Substitutions in an antibody Fv directed at a bacterial VRR-NUC domain

The target was a bacterial VRR-NUC domain-containing protein: MTPEGKVKKQVKKILDDIGAYHFSPMTAGFGRSGVPDIIACVKGKFIGIECKAGKNEPTLLQKHNMKLINQSGGLSIVVNESNIEALLTLVKEI

The starting Fv, with its heavy chain (HC) and light chain (LC) each numbered sequentially, was: VH: EVQLQQSGPELVKPGASVKMSCKASGYDFTFDLMNWVKQSHGKSLEWIGRIIVSVGGAFYNQKFKGKATLTVDKSSRTAHMELRSLTSADSALYFCVRQPLQGQQVMDYWGQGTTVTVSS VL: DILLTQSPAILSVSPGERVSFSCRASQSVRNFLHWYQQRTNGSPRLVIKYADTLESGIPSRFSGSGSGTDFTLSINSVESEDIADYYCQQNYGGIVTFGGGTKLEIK

In silico complex, binder last:
């Protein structure tokens, strides 16, 4: 499993443990491009989660989508090996 | 441009508490983490903890649990750290440090520091 | 906690020389190792992130290398403005620790 895949698995486990509805958007078809890897609903809040390994950054399109989520009243977070615990804190404190 | 303006120096008595501030400008304060770092006279650096601004949730270095309390006021774009039960060991320079939540997860901008001196 | 050991405590070099700073981690931090510069009376300033990536605005004479437990910061031609203390920092797994620092002096 890739380092990024490991991060994504850990994120899904956190969401499952709290009973959050979540899914991984597909990147093809008529849908919006550059959406976060995981979309979750946590206590009624829309959360976009981008999973990265190491120093990898979101693309410009991914950053644009996270900004739109925030502007609409949702939350967005980039998660890598250094801040998986920050996601746990975020979802508990919503 | 990013700015983190910290409150001025504090001269305090042993056993008292102190609360210092870190006012942010030039970026989206609400969507980031704020870290706090202690620098002692030997120039050693110690991470105290960090707070997720959007929800006010803090995570602490075990060494500083019970010593430090991190809070935020989103409306004034200000992070706070309170140190309690002060001793001479708490005399140090304290930094607030931004960490982007929507980027590379690195402490990338430091405030100018707040000096705390605990009188003997 | 992951202990970061920096050596030597002091580096003295002539202007224009190449210098290297060492940081050793007590266990692997992969590439979650970052370098900061702190000039006298200044705040730390990020120089290298993720072991080898130069931060925007930092002169190209600075470089970083290493992974796992052994890391190096290098300046390929030291200038007087580089006089400072240099710290390594790791954040693998979310807990942050710093090395003890190396002071750079110019002869």
């Amino acid at each position: 499993m890739t380092p990024e895949g490991k991060v994504k698995k850990q994120v899904k486990k956190i969401l499952d443990d709290i009973g959050a509805y979540h899914f991984s958007p597909m990147t093809a078809g008529f849908g919006r491009s550059g959406v976060p890897d995981i979309i979750a609903c946590v206590k009624g809040k829309f959360i976009g989660i981008e999973c990265k390994a190491g120093k990898n950054e979101p693309t410009l399109l991914q950053k644009h989508n996270m900004k739109l989520i925030n502007q609409s009243g949702g939350l967005s977070i980039v998660v890598n090996e250094s801040n998986i615990e920050a996601l746990l804190t975020l979802v508990k404190e919503i | 441009e990013v700015q983190l303006q910290q409150s001025g120096p504090e001269l305090v008595k042993p056993g008292a508490s102190v609360k210092m501030s870190c006012k942010a400008s030039g970026y989206d304060f609400t969507f980031d983490l704020m870290n706090w770092v202690k620098q002692s006279h030997g120039k050693s650096l110690e991470w105290i903890g960090r707070i997720i601004v959007s929800v006010g949730g803090a995570f602490y270095n075990q060494k500083f649990k019970g010593k430090a309390t991190l809070t935020v006021d989103k409306s004034s774009r200000t992070a706070h750290m309170e140190l309690r039960s002060l001793t001479s060991a708490d005399s140090a320079l304290y930094f607030c440090v931004r960490q982007p939540l929507q980027g590379q997860q690195v402490m990338d901008y430091w405030g100018q520091g707040t000096t705390v001196t605990v009188s003997s | 906690d992951i202990l970061l050991t920096q050596s030597p405590a002091i580096l003295s070099v002539s202007p224009g020389e190449r210098v290297s700073f060492s940081c050793r981690a007590s266990q692997s931090v992969r590439n979650f190792l970052h370098w900061y510069q702190q000039r006298t009376n200044g705040s730390p300033r990020l120089v290298i992130k993720y072991a080898d990536t130069l931060e925007s605005g930092i002169p190209s004479r600075f470089s970083g290398s290493g992974s796992g437990t052994d890391f190096t910061l290098s300046i390929n031609s030291v200038e007087s403005e580089d006089i400072a203390d240099y710290y390594c920092q790791q954040n693998y797994g979310g807990i942050v620790t710093f090395g003890g620092g190396t002071k750079l002096e110019i002869k």

All structures and outcomes were computed rather than measured, each effect coming from a comparison of scores for predicted interfaces.

The first trial, HC F31L/HC G57A/LC R30F, was far inferior to the starting sequence by the score. HC F31 had rested on target N70, HC G57 had grazed T89 and E93, and LC R30 had formed a salt bridge with E81, which phenylalanine cannot make. No reliable complex emerged, and the starting design remained the parent sequence.

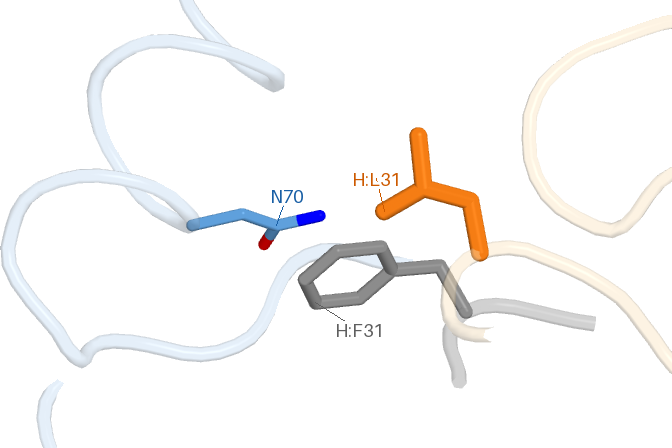
HC F31L beside target N70, with the old side chain gray, the new one orange and target residues blue. These views use one predicted model apiece and draw its polar contacts as dashes; only those that persist from model to model count as bonds in the text.

LC F32S/LC T53W also scored far below the parent sequence. The ring of LC F32 in CDR-L1 had covered target G54, N80, E81 and S82, and LC T53 had hydrogen-bonded to K55. The variant could not be placed with confidence, perhaps because serine covered too little or tryptophan crowded the lysine.

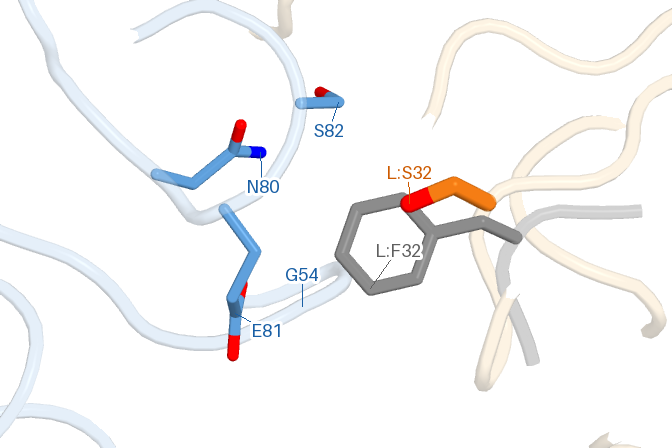
LC F32S with target G54, N80, E81 and S82.

By the score, HC Q102L/LC D52E was inferior. In CDR-H3, leucine still lay against target M66 but could not make the glutamine's hydrogen bonds to S76. LC E52 lost the salt bridge to target K55 despite keeping the charge, suggesting that side-chain length mattered there.

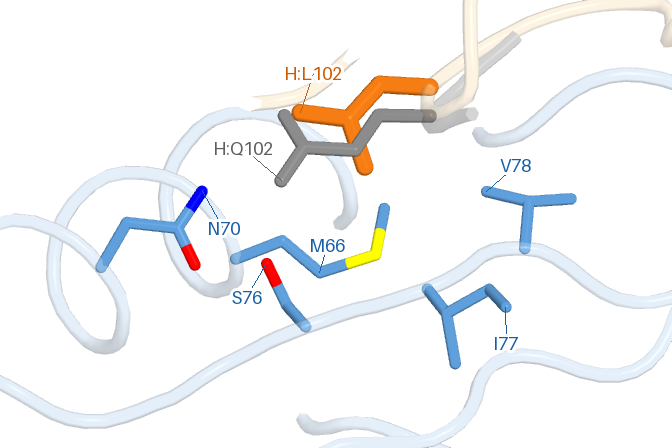
HC Q102L with target M66, N70 and S76.

HC R50D/LC R30P/LC D52L proved far inferior. It put an acid near target E85 and removed the salt bridges to E81 and K55. These changes in charge may explain why no dependable arrangement was found.

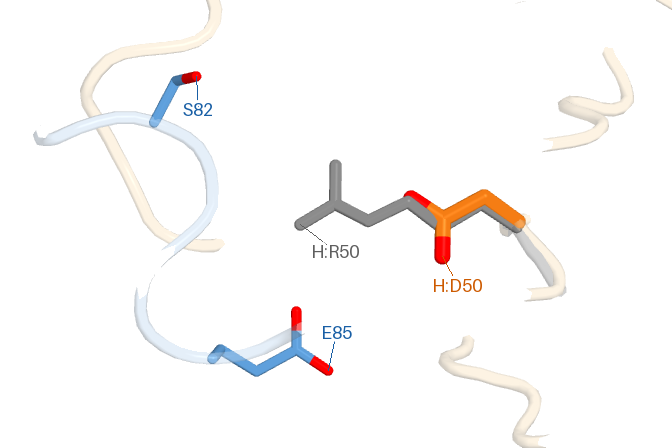
HC R50D near target S82 and E85, with the variant laid onto the earlier design's pose.

The score ranked HC V55S/HC L101K far beneath the parent sequence. HC V55 had touched target L90 and E93, while HC L101 had leaned on I77 and made a backbone hydrogen bond with V78. Polar side chains probably suited these largely nonpolar sites poorly, though the model gave no trustworthy complex to inspect.

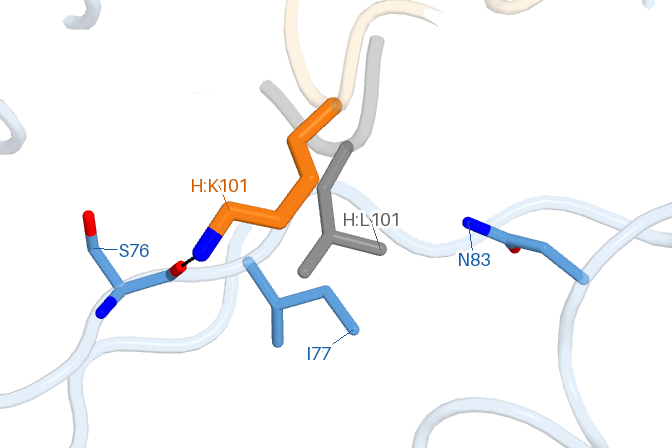
HC L101K with target S76, I77 and N83.

HC F59K/HC L101A was far superior by the score and became the parent sequence. The lysine in CDR-H2 added a salt bridge to target E85, where phenylalanine had only made contact. Alanine kept both the I77 contact and the backbone bond to V78, so a large side chain seemed unnecessary. Either substitution could have supplied the gain, which came despite the loss of a backbone bond between LC G93 and target E81.

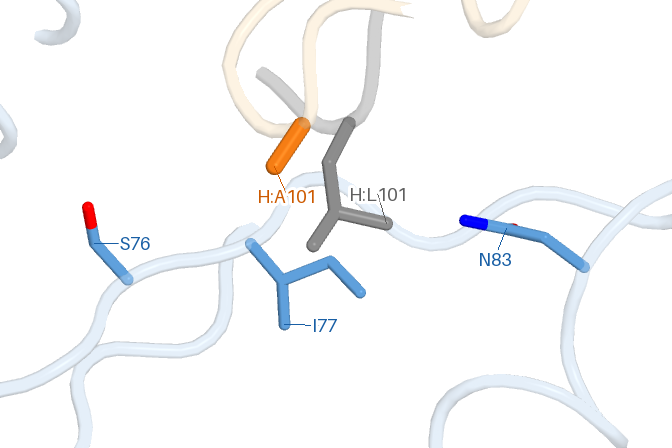
HC L101A with target S76, I77 and N83.

HC F31Y/HC A101L/LC N91D scored as inferior to this new parent. The two HC positions kept their contacts, and LC D91 settled against target S82. HC Q102 gained hydrogen bonds to target N70 and the S76 backbone but left M66. The contacts did not clearly explain the decline, although it was consistent with a preference for alanine at HC 101.

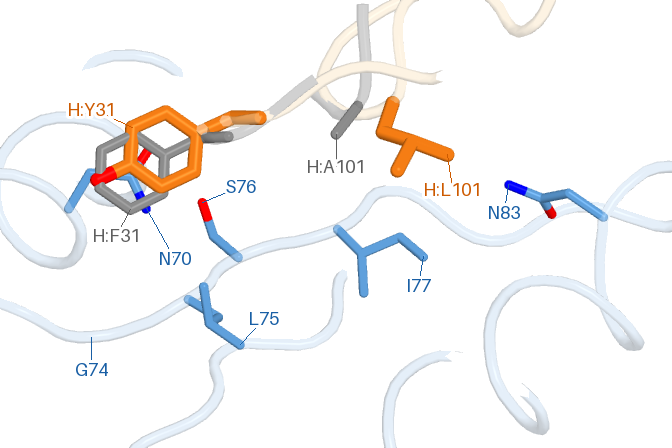
HC F31Y and HC A101L with target N70, L75, S76 and I77.

With HC F31M/HC V55E, the design was far inferior by the score. HC F31 had lain on target N70 and L75, and HC V55 on L90, E93 and I94. The placement became uncertain, plausibly because glutamate brought a negative charge next to nonpolar side chains and another acid.

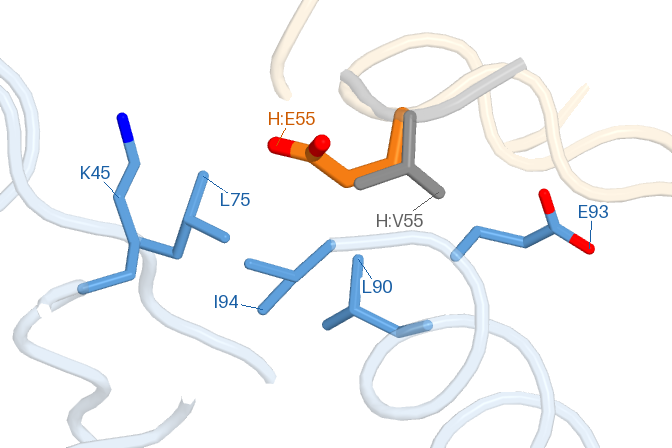
HC V55E with target K45, L75, L90, E93 and I94.

HC V55G/LC D52S/LC G93Y likewise came out far inferior. It removed the valine side chain from target L90 and I94, took away the charge paired with K55, and introduced a bulky ring near E81 and S82. Any of these might have prevented a confident prediction of the complex.

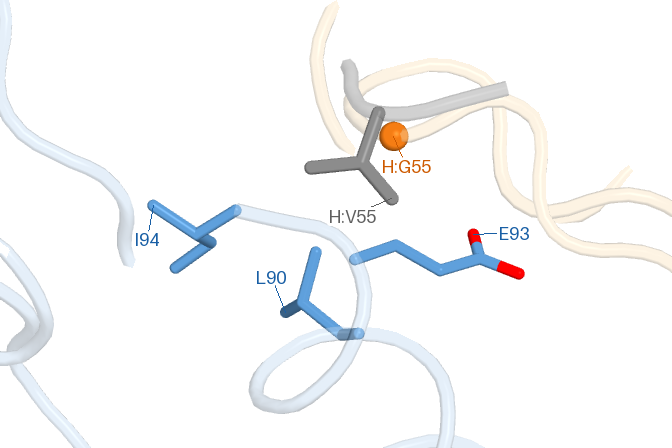
HC V55G with target L90, E93 and I94.

The score was again far inferior for HC I52E/HC V55A/LC N31Q. HC I52 had sat on target A86, T89 and L90, beside the patch covered by HC V55, whereas LC N31 had only brushed G54 and K55. No convincing complex formed, possibly because CDR-H2 had lost much of its nonpolar face.

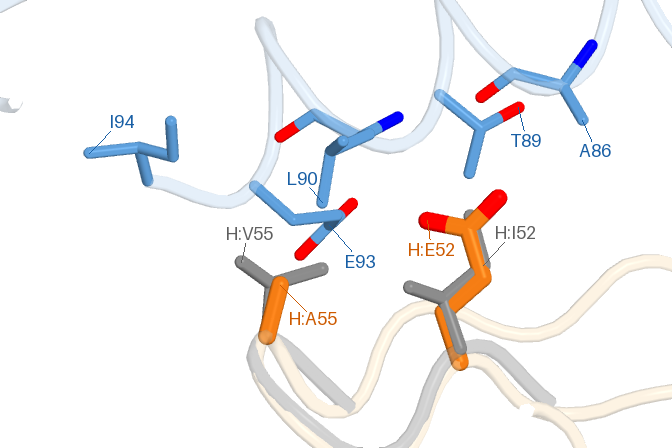
HC I52E and HC V55A with target A86, T89, L90, E93 and I94.

HC K59F/HC Q102N/HC Q105P was superior by the score and was carried forward. Asparagine kept the contact with target M66 and a hydrogen bond to S76. Proline gave up hydrogen bonds to target V78 and N83 but fitted against N80 and N83, and may have stiffened CDR-H3. The salt bridge from HC 59 to target E85 disappeared, as did the bond from LC T53 to K55, so neither was essential. Of the substitutions in the earlier gain, only HC L101A now remained.

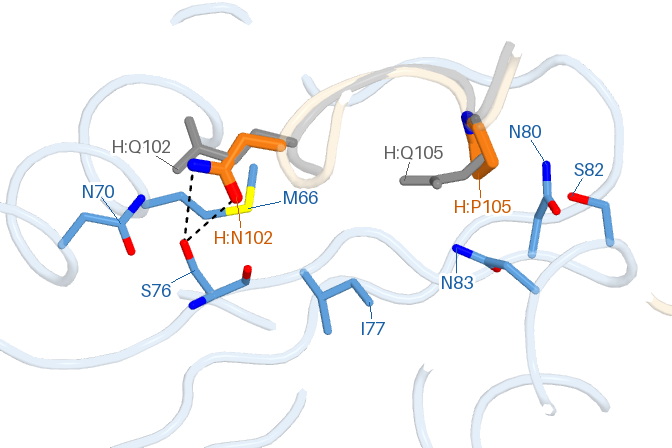
HC Q102N and HC Q105P with target M66, N70, S76, N80 and N83.

LC N31D/LC V96P scored as superior and became the next parent sequence. LC D31 only skirted target G54 and K55, and LC 96 made no lasting contact before or after. Elsewhere, HC N102 gained a hydrogen bond to target N70, and LC G94 lost its backbone bond to S82. The benefit may have been indirect, through attraction to the lysine or a change in the shape of CDR-L3.

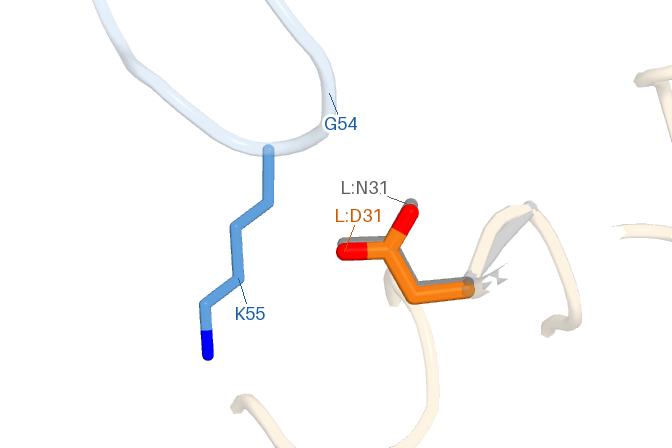
LC N31D with target G54 and K55.

HC F31G/HC N102Q left the score essentially unchanged, and the parent sequence was kept. Glycine lost target L75 and scarcely reached N70. Glutamine kept the M66 contact and the S76 bond, exchanging the bond to N70 for one to the M66 backbone. The ring at HC 31 thus appeared dispensable, at least in this combination.

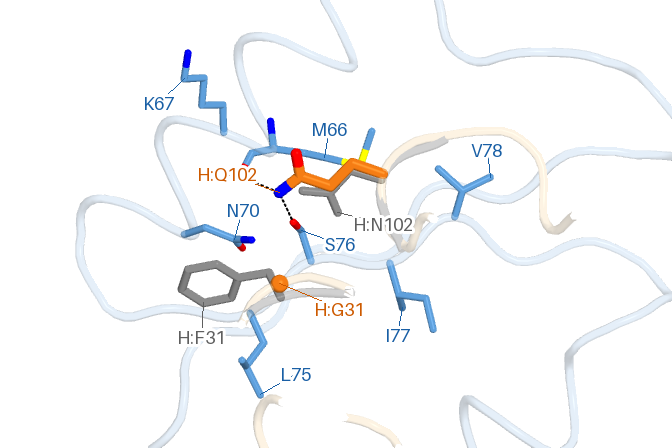
HC F31G and HC N102Q with target M66, N70, L75 and S76.

HC L33F/LC F32Y was inferior by the score. HC F33 reached target I77 and A86, where leucine had hardly touched A86, and LC Y32 added hydrogen bonds to G54 and E81. LC R30, however, no longer lay against E81. The larger side chains may have disturbed the existing fit, outweighing their new contacts.

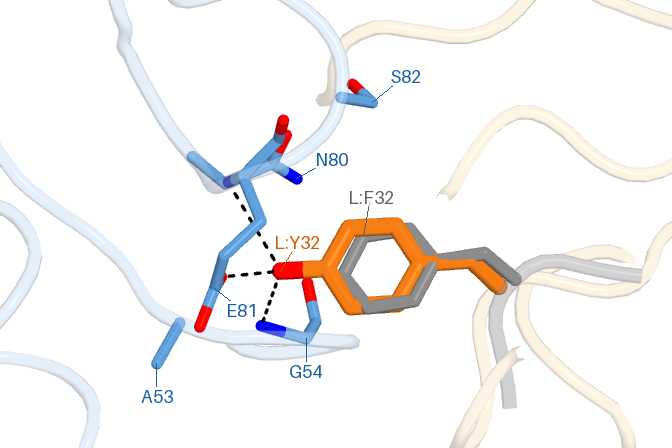
LC F32Y with target G54, N80, E81 and S82.

For HC N102T/LC D31S, the score was about level, so the parent sequence stood. Threonine touched target M66 and S76 without the asparagine's hydrogen bonds, LC S31 made no steady contact, and HC R50 came to rest on target A86. Neither those bonds nor the charge at LC 31 appeared indispensable.

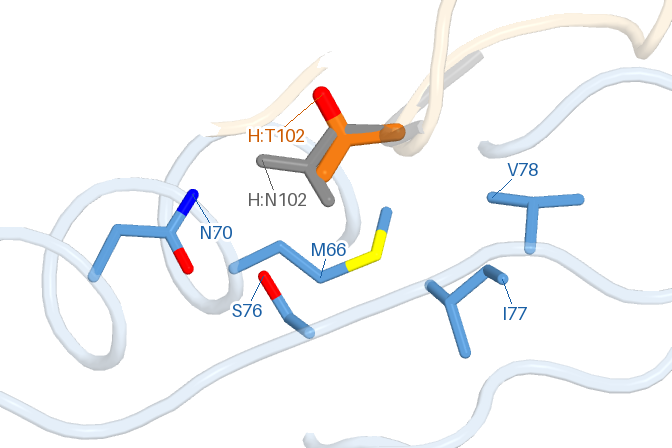
HC N102T with target M66, N70 and S76.

HC S54E/LC Y50N was far inferior by the score. The glutamate gained a salt bridge to target K45 and contact with L75, but HC F31 lost L75, HC V55 lost I94 and HC N102 lost its bond to N70. LC N50 still touched target K55 but lacked the tyrosine's G54 contact and hydrogen bond to N80. New bonds from HC Q104 to the target backbone at G54 and N56 evidently did not compensate.

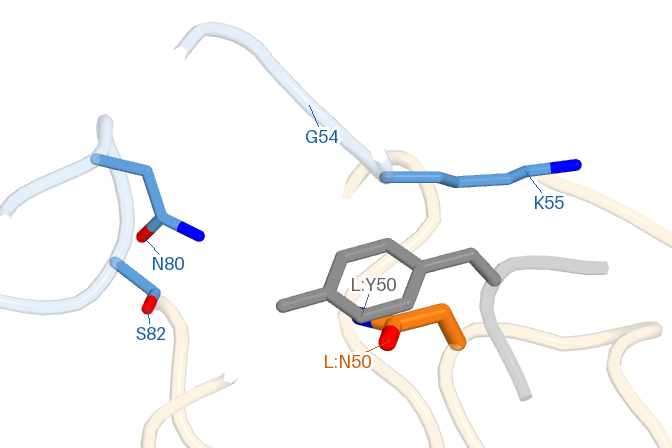
LC Y50N with target G54, K55, N80 and S82.

HC V55D/HC A101K also gave a far inferior score. It placed charges beside target L90 and I94 and at the position bonded to the V78 backbone, and no credible complex resulted. Burying either charge was probably costly, but lysine at HC 101 had again been tried only alongside a change at HC 55.

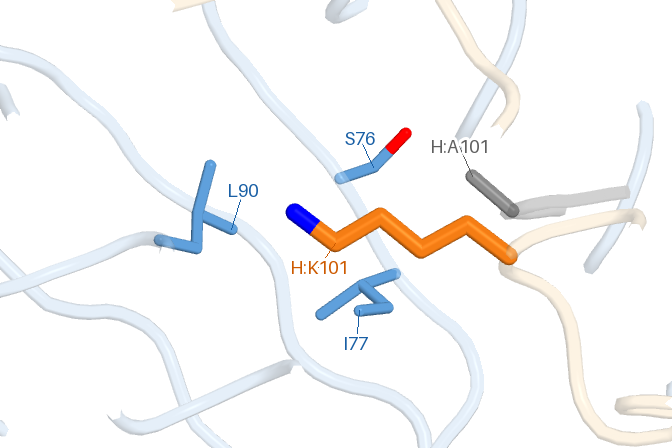
HC A101K near target S76, I77 and L90, with the variant laid onto the earlier design's pose.

HC G103L/LC D31Q ranked as inferior by the score. Leucine reached target K63, whereas glycine had lain lightly by P58 and V78. Glutamine met target G54 and K55 and hydrogen-bonded to the K55 backbone. These added contacts did not explain the decline, but CDR-H3 may have relied on the flexibility of glycine.

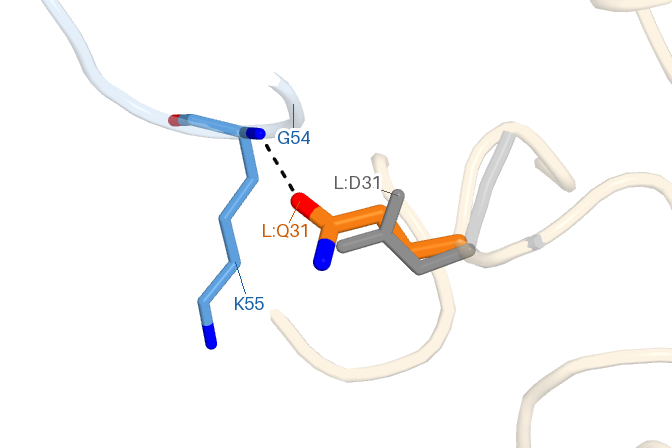
LC D31Q with target G54 and K55.

The best design overall carried HC L101A/HC Q102N/HC Q105P/LC N31D/LC V96P. It was far superior to the start by the score, and its interface was predicted with confidence: VH: EVQLQQSGPELVKPGASVKMSCKASGYDFTFDLMNWVKQSHGKSLEWIGRIIVSVGGAFYNQKFKGKATLTVDKSSRTAHMELRSLTSADSALYFCVRQPANGQPVMDYWGQGTTVTVSS VL: DILLTQSPAILSVSPGERVSFSCRASQSVRDFLHWYQQRTNGSPRLVIKYADTLESGIPSRFSGSGSGTDFTLSINSVESEDIADYYCQQNYGGIPTFGGGTKLEIK

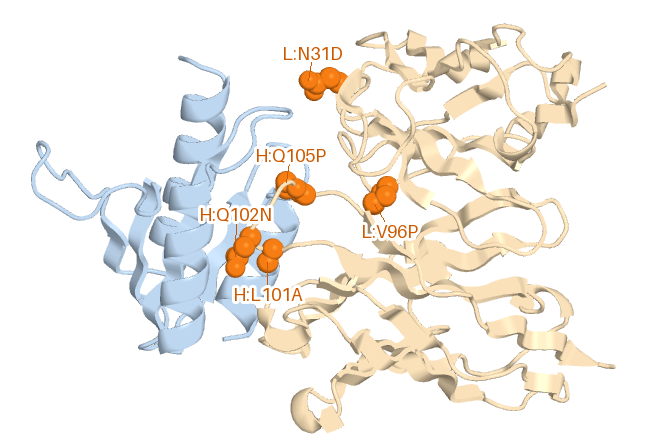
The whole final complex, with the target pale blue, the binder pale orange and the side chains that differ from the start as orange spheres.

For this target, the predictions favored a compact CDR-H3, with a small residue at HC 101 bonding through its backbone to target V78, glycine at HC 103, and proline at HC 105 against N80 and N83. HC 102 accepted asparagine, glutamine or threonine beside target M66 and S76. In CDR-H2, they favored branched nonpolar side chains at HC 52 and HC 55 over target A86, T89, L90 and I94. Aromatic LC F32 and LC Y50 covered the target loops around G54 and N80, while LC R30, LC D52 and HC R50 paired with target E81, K55 and E85, respectively.

The predictions argued against charge or lost bulk at HC 52 and HC 55, lysine at HC 101, loss of the LC aromatic rings or salt bridges, and enlarging side chains merely to add contacts. Because every trial combined substitutions, these preferences remained inferences from the pattern as a whole.